# Mutating a nanobody against a MaoC-like protein

The target was a MaoC-like domain-containing protein from Gemmataceae.

Target sequence: MSDETLDFEELDIGREWVSGERVVLADDVGAFADLTGDRNPVHLDPEFARTTPFRRCIAHGLLGLGLAGGLVWDALPVRPVALLGLREWNFRAPIFLGDVIRTRVTVQEKELQGRGRRGVVAWRVEILSQDGRVVQEGVMTMLIPTARRVANGQTTADAA

Starting nanobody, numbered sequentially along the chain: QVQLQESGGGLVQAGGSLRLSCAASGSISRFLVMDWDRQAPGKQRELVATILSNGSTDYADSVKGRFTISRDNAKNTVYLQMNSLKPEDTAVYYCNAQELIRFYDFDRYWGQGTQVTVSS

Computed backbone of the complex, before any changes:
């Protein structure tokens, strides 16, 4: 985990960070099912899951994405203003209950928009299992503070 | 193409033990699921034990407490330790493994089987 806070201008294309670990628990899957209504038995019913190629329950794909959001937040060397979008998010492998995941986050693209007022970064995000397998990956686009806005704190008219 | 080769079968007295080995021609760390199945004459093949890539294991009720599945990634080998064997454990035992190619797309590999015969 980085111990420094950077601004938009300090992010170099290709630089990466790695999050801490998160164990994916049966309770997480149960809570996600309760919250979202997605009760597909492949996530919740061990006897049903045994009949699938996975043999065991797997986490919802979207739960994995949601957990990645938290892991990315903790890994980033910046304080994002907003998540702006997702691009080409792919589910590559299942997450079993008991798996340990982490994220690897890389600066893929960056663009200054709105006459310099918006620092937009496209982060390549990979969710990795304990064995190094990429289980999900895609791009998160975020609004990142520029040096001028960070320096002023309160000023809203800064160029960035 | 991965090849799986079982060994360790044989004839054993009831109450005895055997350890089956399943040697892979390549790295077993690539397999999401590895199973031991068995098939007795005239019976359907049944799942006996499973080990997942995360180390989780599960067993058929008929063998719980008596059989233990394990793996040694350095030797590319999966084991089935069979204790307190009973005549009803007599079967051909098959190792199989699933390699994930992409989500919901698997290649499955089977060994040739090894005979276990438990005499009363």
């Amino acid at each position: 985990m980085s111990d420094e806070t950077l601004d938009f201008e300090e992010l170099d294309i290709g630089r990466e960070w790695v999050s801490g670990e998160r164990v994916v628990l049966a309770d997480d899957v149960g809570a996600f099912a309760d919250l979202t209504g997605d009760r597909n038995p492949v996530h919740l019913d061990p006897e049903f899951a045994r009949t699938t190629p996975f043999r065991r329950c797997i986490a919802h794909g979207l739960l994995g994405l949601g957990l990645a959001g938290g892991l990315v937040w903790d890994a980033l060397p910046v304080r994002p203003v907003a998540l702006l979008g997702l691009r080409e998010w792919n589910f590559r492998a299942p997450i079993f209950l008991g798996d340990v995941i982490r994220t690897r986050v890389t600066v893929q693209e960056k663009e200054l928009q709105g006459r310099g007022r918006r620092g937009v970064v496209a982060w390549r995000v990979e969710i990795l299992s304990q064995d190094g397998r990429v289980v999900q990956e895609g791009v998160m686009t975020m609004l990142i503070p520029t040096a001028r806005r960070v320096a002023n704190g309160q000023t809203t008219a800064d160029a960035a | 193409q991965v090849q799986l080769q079982e060994s360790g079968g044989g004839l054993v007295q009831a109450g005895g033990s055997l350890r089956l080995s399943c040697a892979a021609s390549g790295s077993i760390s690539r397999f999401l699921v590895m199973d031991w199945d068995r098939q007795a004459p005239g019976k359907q093949r049944e799942l006996v034990a499973t080990i997942l890539s995360n180390g989780s294991t599960d067993y058929a009720d008929s063998v719980k407490g008596r059989f233990t599945i394990s793996r040694d990634n350095a030797k590319n080998t999966v084991y089935l330790q069979m204790n307190s064997l009973k005549p009803e454990d007599t079967a051909v035992y098959y190792c199989n493994a699933q390699e994930l190619i992409r989500f919901y797309d698997f290649d499955r590999y089977w060994g040739q089987g090894t005979q276990v015969t438990v005499s009363s």

All structures and effects below came from comparing computed complexes, and nothing was measured.

## 1. Phe103→Tyr/Arg108→Ala

In the binder's CDR3, Phe103 lay against target Phe54, Phe91, Ala93 and Pro94 and made a backbone hydrogen bond with target Arg92. Binder Arg108 sat near the like-charged target Arg55.

In this variant, predicted binding was about as strong as in the starting design, which remained the baseline. Tyr103 kept the packing and extended it to target Arg92 but lost the backbone bond, while Ala108 made no lasting contact. Binder Asn54 also lost its hydrogen bond to target Leu97. Any relief of charge repulsion brought no net gain.

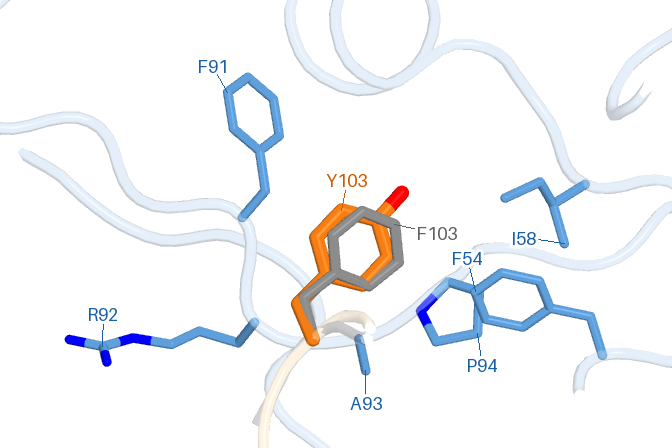
Phe103→Tyr among target Phe54 and Phe91 to Pro94, with the old side chain gray, the new one orange and target residues blue. Dashes in these pictures mark polar contacts in a single prediction; the description keeps to bonds found in a majority of the models.

## 2. Ser29→Asp/Phe103→Tyr

Binder Ser29, in CDR1, only grazed target Arg133, while Phe103 rested on target Phe54 and the Phe91 to Pro94 loop.

The effect was that predicted binding got neither stronger nor weaker, so neither mutation was kept. Tyr103 packed as in variant 1. Asp29 formed no salt bridge with target Arg133, probably being too peripheral to exploit the opposite charge.

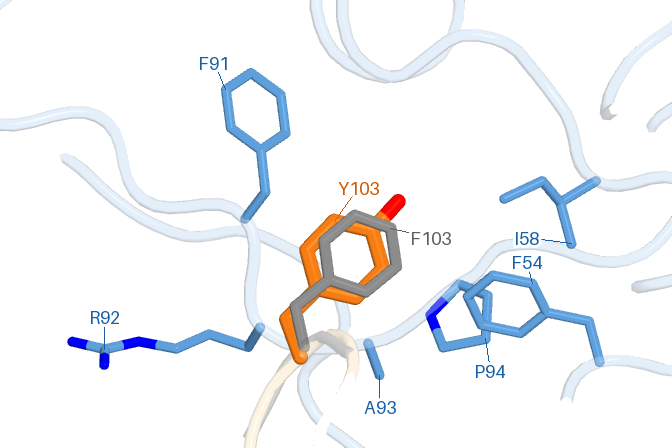
Phe103→Tyr beside target Phe54, Phe91, Arg92, Ala93 and Pro94.

## 3. Phe103→Ile/Tyr104→Leu

These neighboring CDR3 aromatics both leaned on target Phe54, and Phe103 also covered the target loop around Ala93.

With both mutations in place, predicted binding was far weaker than the baseline's, and they were dropped. The complex could not be modelled reliably. Branched aliphatic side chains may have been poor substitutes for broad, flat rings, though either mutation could have been responsible.

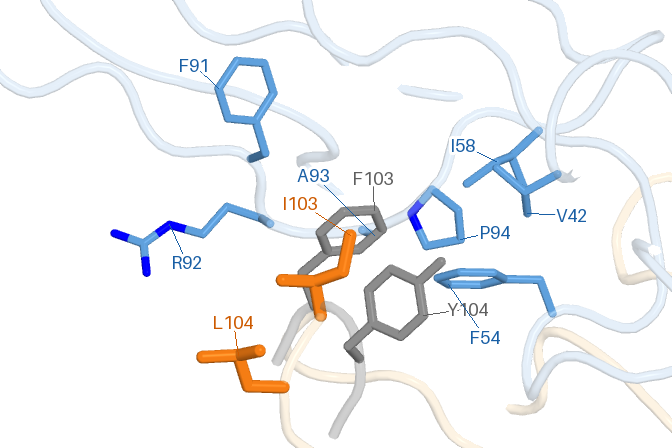
Phe103→Ile/Tyr104→Leu near target Phe54 and Phe91 to Pro94.

## 4. Ser53→Gly/Asp58→Arg

In CDR2, Ser53 brushed target Phe96 and Asp131, and Asp58 formed salt bridges with target Arg50 and Arg56.

This pair produced weaker predicted binding and was discarded. Gly53 just reached target Gln130, and Arg58 only skimmed target Pro46 and Arg56. Binder Phe103 and Phe106 lost some packing, and gains elsewhere, including a salt bridge from binder Asp37 to target Arg55, did not compensate. Putting a positive charge among target arginines was the likeliest problem.

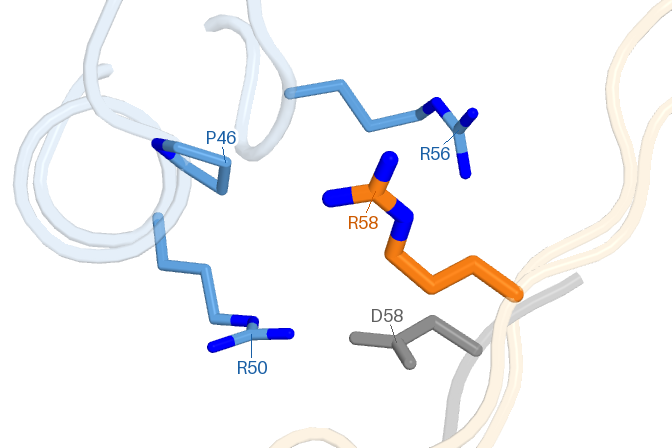
Asp58→Arg with target Pro46, Arg50 and Arg56.

## 5. Ser29→Met/Leu32→Ile

Binder Ser29 had only slight contact with target Arg133, whereas its CDR1 neighbor Leu32 nestled against target Pro94, Phe96 and Arg133.

Against the baseline, this variant roughly tied on predicted affinity and was not adopted. Met29 grazed target Asp131 and Arg133, and Ile32 touched leucine's partners more loosely. Snug packing there was apparently not essential.

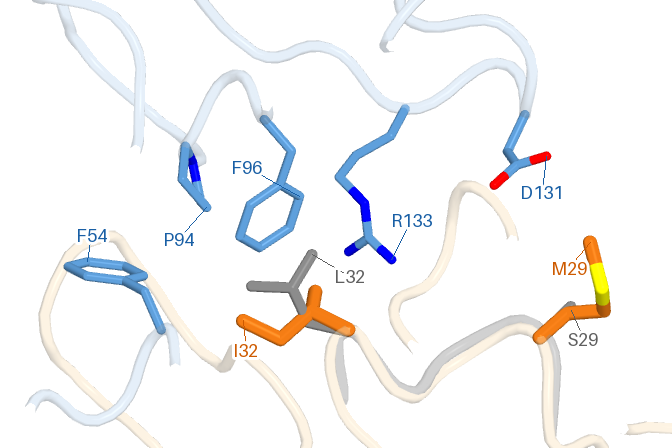
Ser29→Met/Leu32→Ile near target Pro94, Phe96, Asp131 and Arg133.

## 6. Asp58→Ser/Phe106→Ile

Binder Asp58 paired with target Arg50 and Arg56, and CDR3's Phe106 sat against target Pro53 and Phe54.

These mutations were expected to make binding far weaker, so the baseline stood. No trustworthy binding mode emerged. Serine could not form aspartate's salt bridges, which fitted variant 4, but the smaller side chain at 106 could also have contributed.

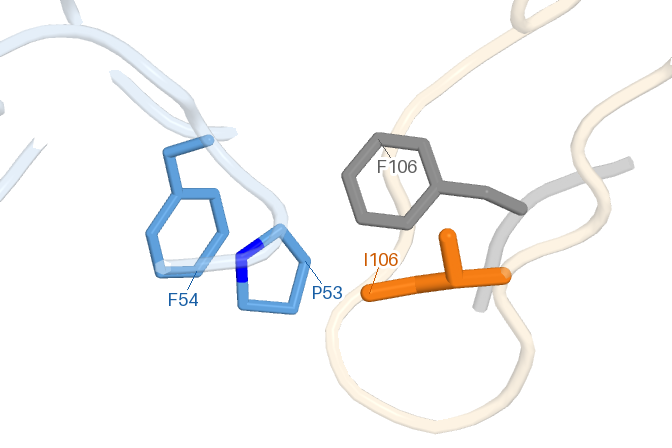
Phe106→Ile next to target Pro53 and Phe54.

## 7. Arg30→Asn/Ile101→Arg

CDR1's Arg30 made a backbone hydrogen bond to target Arg133, while CDR3's Ile101 had no persistent target contact.

In this variant, the computed interaction was stronger, and it became the new baseline. Neither new residue touched the target consistently. Elsewhere, binder Val33 gained packing with target Phe96, and framework residues Asp37 and Leu47 engaged target Arg55 through a salt bridge and packing, respectively. The benefit may have been indirect, and the contacts did not reveal which mutation caused it.

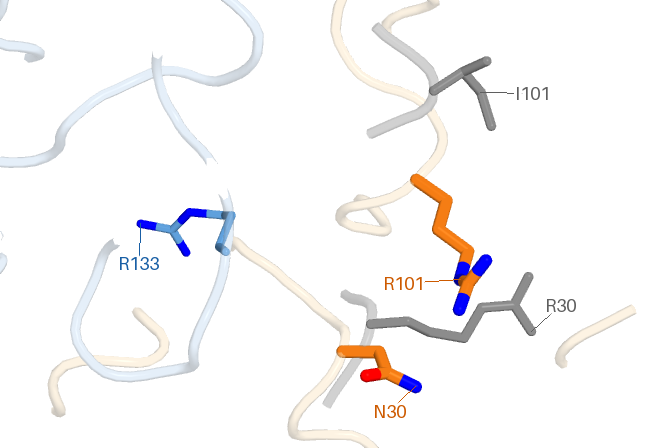
Arg30→Asn/Ile101→Arg with target Arg133.

## 8. Asp35→Asn/Ser56→Gly

CDR1's Asp35 formed a salt bridge with target Arg55. CDR2's Ser56 hydrogen-bonded to target Arg56 through both backbone and side chain.

The effect was that predicted binding got weaker, and both mutations were rejected. Asn35 and Gly56 kept only faint contact with those arginines. Binder Asp37 lost its salt bridge too, and binder Thr50 and Ser53 lost hydrogen bonds. Although binder Val33 and Thr57 gained contacts, the wider polar network had thinned, which plausibly explained the decline.

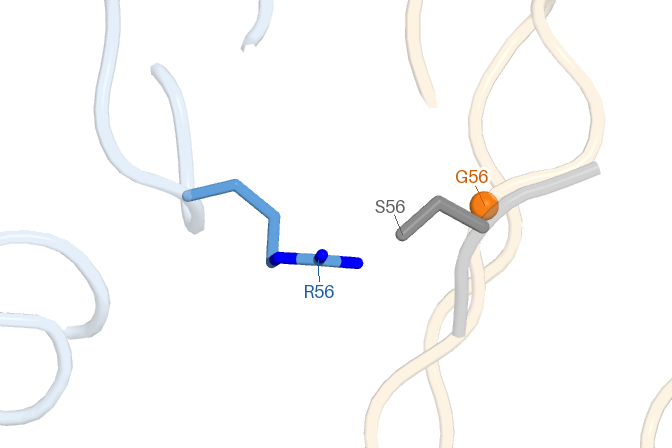
Ser56→Gly beside target Arg56.

## 9. Tyr59→Thr/Phe103→Lys

CDR2's Tyr59 lightly touched target Arg50, and Phe103 in this baseline lay along target Arg92, Ala93 and Pro94.

With these mutations in place, binding was predicted to be much weaker, so they were not kept. The variant had no dependable modelled pose. Lysine replaced a ring with a positive charge near target Arg92, a plausible mismatch, although Thr59 could not be ruled out.

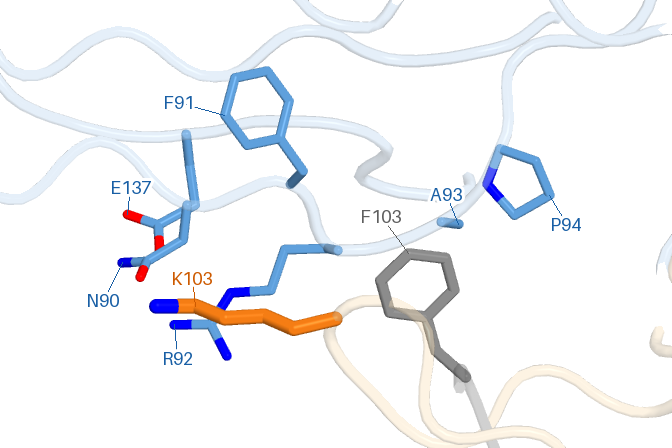
Phe103→Lys near target Asn90 to Pro94 and Glu137, with the variant laid onto the earlier design's pose.

## 10. Phe103→Leu/Phe106→Ala

Binder Phe103 covered target Arg92 to Pro94, and Phe106 covered target Pro53 and Phe54.

The pair produced far weaker predicted binding and was set aside. Its placement on the target was too uncertain to read contacts from. Shrinking both side chains probably removed too much hydrophobic surface from CDR3.

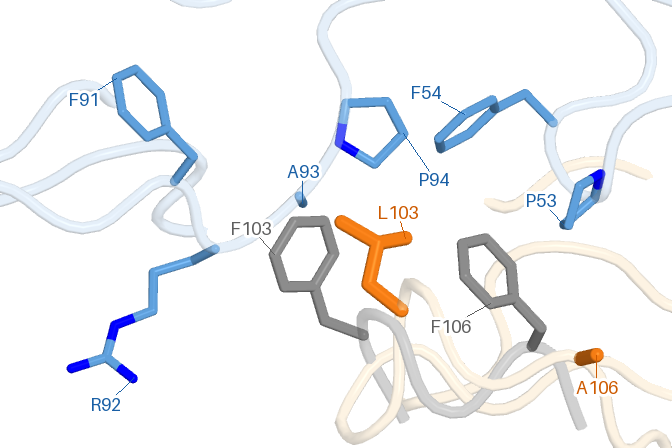
Phe103→Leu/Phe106→Ala with target Pro53, Phe54 and Phe91 to Pro94.

## 11. Asp35→Tyr/Phe106→Leu

Binder Asp35 was paired with target Arg55, next to the target Pro53 and Phe54 patch where Phe106 rested.

Against the baseline, this variant lost heavily on predicted affinity and went no further. No convincing complex was obtained. A bulky tyrosine may have crowded target Arg55, but its effect could not be separated from that of Leu106.

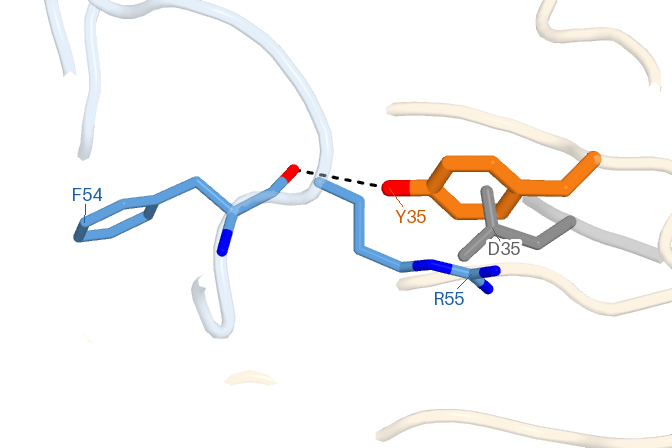
Asp35→Tyr near target Phe54 and Arg55.

## 12. Tyr59→Phe/Tyr104→Phe

Binder Tyr59 skimmed target Arg50, and Tyr104 pressed against target Phe54. Each mutation removed only a hydroxyl.

Binding was expected to be far weaker, which left the baseline unchanged. The pose was again unreliable, and the old contacts did not explain such a large drop. One or both hydroxyls may have helped maintain the binder's loop conformations.

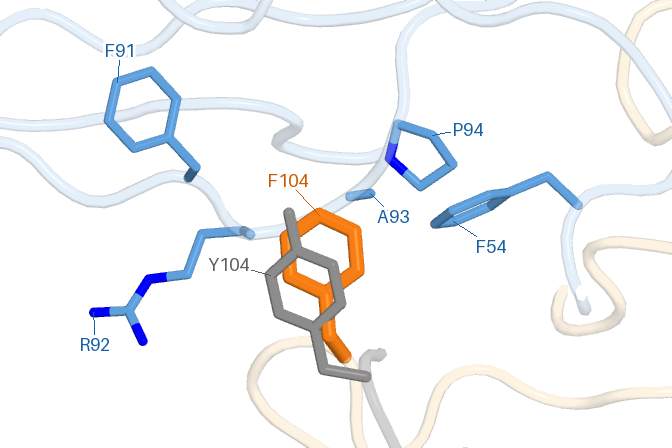
Tyr104→Phe with target Phe54 and Phe91 to Pro94.

## 13. Asp35→Gly/Phe106→Ile

Binder Asp35 still held its salt bridge to target Arg55, and Phe106 still contacted target Pro53 and Phe54.

In this variant, predicted binding was far stronger, making it the new baseline. Gly35 had no regular target contact, and Ile106 packed against target Phe54 alone. Binder Asn30 and Phe103 gained backbone hydrogen bonds with target Arg133 and Arg92, respectively, while binder Leu100 lost its packing against that Arg133.

Unlike asparagine or tyrosine, glycine may have freed room for target Arg55, which stayed paired with binder Asp37. Neither mutation was tested alone, however. Ile106 had also appeared in variant 6, so its effect seemed either to depend on context or to have been outweighed there by Ser58.

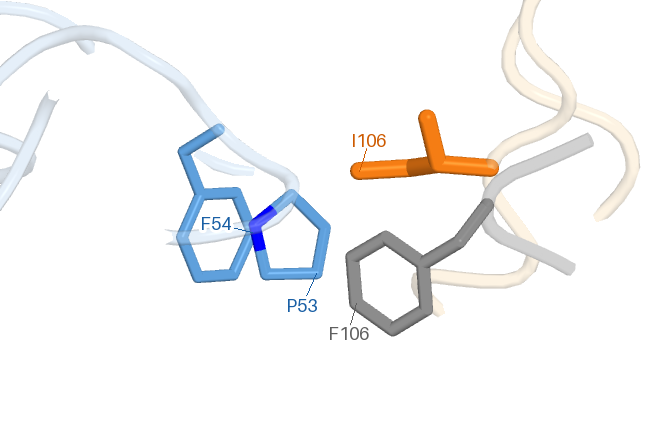
Phe106→Ile beside target Pro53 and Phe54.

## 14. Val33→Met/Asn54→Glu

CDR1's Val33 touched target Phe96. CDR2's Asn54 lay against target Gly98 and hydrogen-bonded to target Asp99 and the backbone of target Leu97.

The effect was a weakening of predicted binding, and the pair was dropped. Met33 added packing with target Arg55, but Glu54 lost asparagine's hydrogen bonds and brought a negative charge close to target Asp99. Binder Asn30, Leu32 and Ser53 also lost contacts. Trading a hydrogen-bond donor for a repelling carboxylate was the more probable cause.

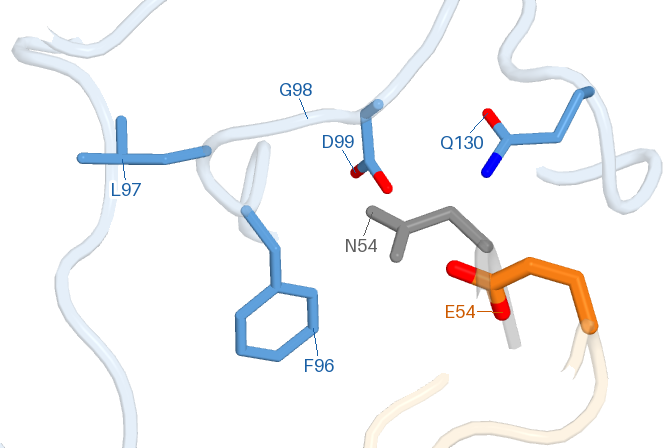
Asn54→Glu near target Leu97, Gly98 and Asp99.

## 15. Phe103→Tyr/Arg108→His

Binder Phe103 now rested on target Asn90 and Arg92, with a backbone bond to the latter. Binder Arg108 hydrogen-bonded to the backbone of target Pro53 and lay against target Arg55 despite their like charges.

With these mutations in place, predicted binding was about the same, so the baseline was retained. Tyr103 kept its hold on target Arg92 and added a hydrogen bond to it, but left target Asn90. His108 packed against target Pro53, and binder Asn96 gained a hydrogen bond to target Arg55. Gains and losses apparently balanced.

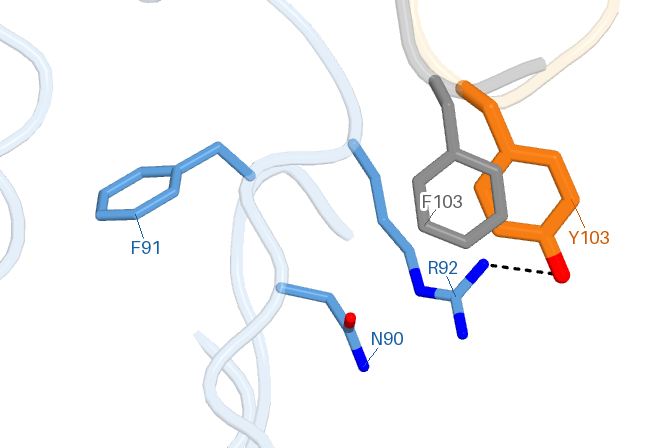
Phe103→Tyr with target Asn90, Phe91 and Arg92.

## What this target wants from a binder

The best design was variant 13, carrying Arg30→Asn/Asp35→Gly/Ile101→Arg/Phe106→Ile. It had a confidently modelled interface and far stronger predicted binding than the start.

Final sequence: QVQLQESGGGLVQAGGSLRLSCAASGSISNFLVMGWDRQAPGKQRELVATILSNGSTDYADSVKGRFTISRDNAKNTVYLQMNSLKPEDTAVYYCNAQELRRFYDIDRYWGQGTQVTVSS

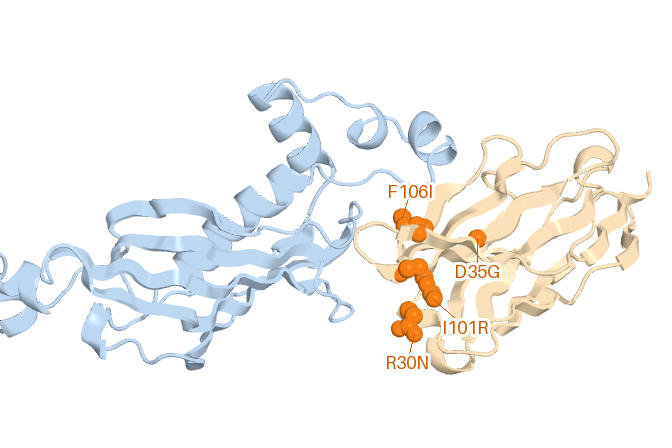
The final complex, with the target pale blue, the binder pale orange and the side chains that differ from the start as orange spheres.

The predictions favored aromatic CDR3 residues against target Phe54 and the Asn90 to Pro94 stretch. Binder position 103 accepted Phe or Tyr, and 104 was best left as Tyr, which finally contacted target Phe54, Phe91, Ala93 and Pro94 and hydrogen-bonded to the loop's backbone. Ile suited 106 when accompanied by Gly35. Binder Leu32, Val33 and Leu52 supplied further hydrophobic packing around target Phe96.

Around the target's arginines, the predictions favored well-placed acids and hydroxyls: binder Asp37 for Arg55, Asp58 for Arg50, and Thr50 and Ser56 for Arg56. Near the acidic target Asp99 and Asp131, they favored neutral hydrogen-bonding residues such as binder Asn54 and Ser53. Binder positions 29 and 108 looked tolerant.

The changes to avoid were non-aromatics at 103, replacing Tyr59, Tyr104 or Asp58, bulk at 35, removing the Ser56 hydroxyl and putting an acid at 54. Every mutation came in a pair, so these single-position preferences remain inferences.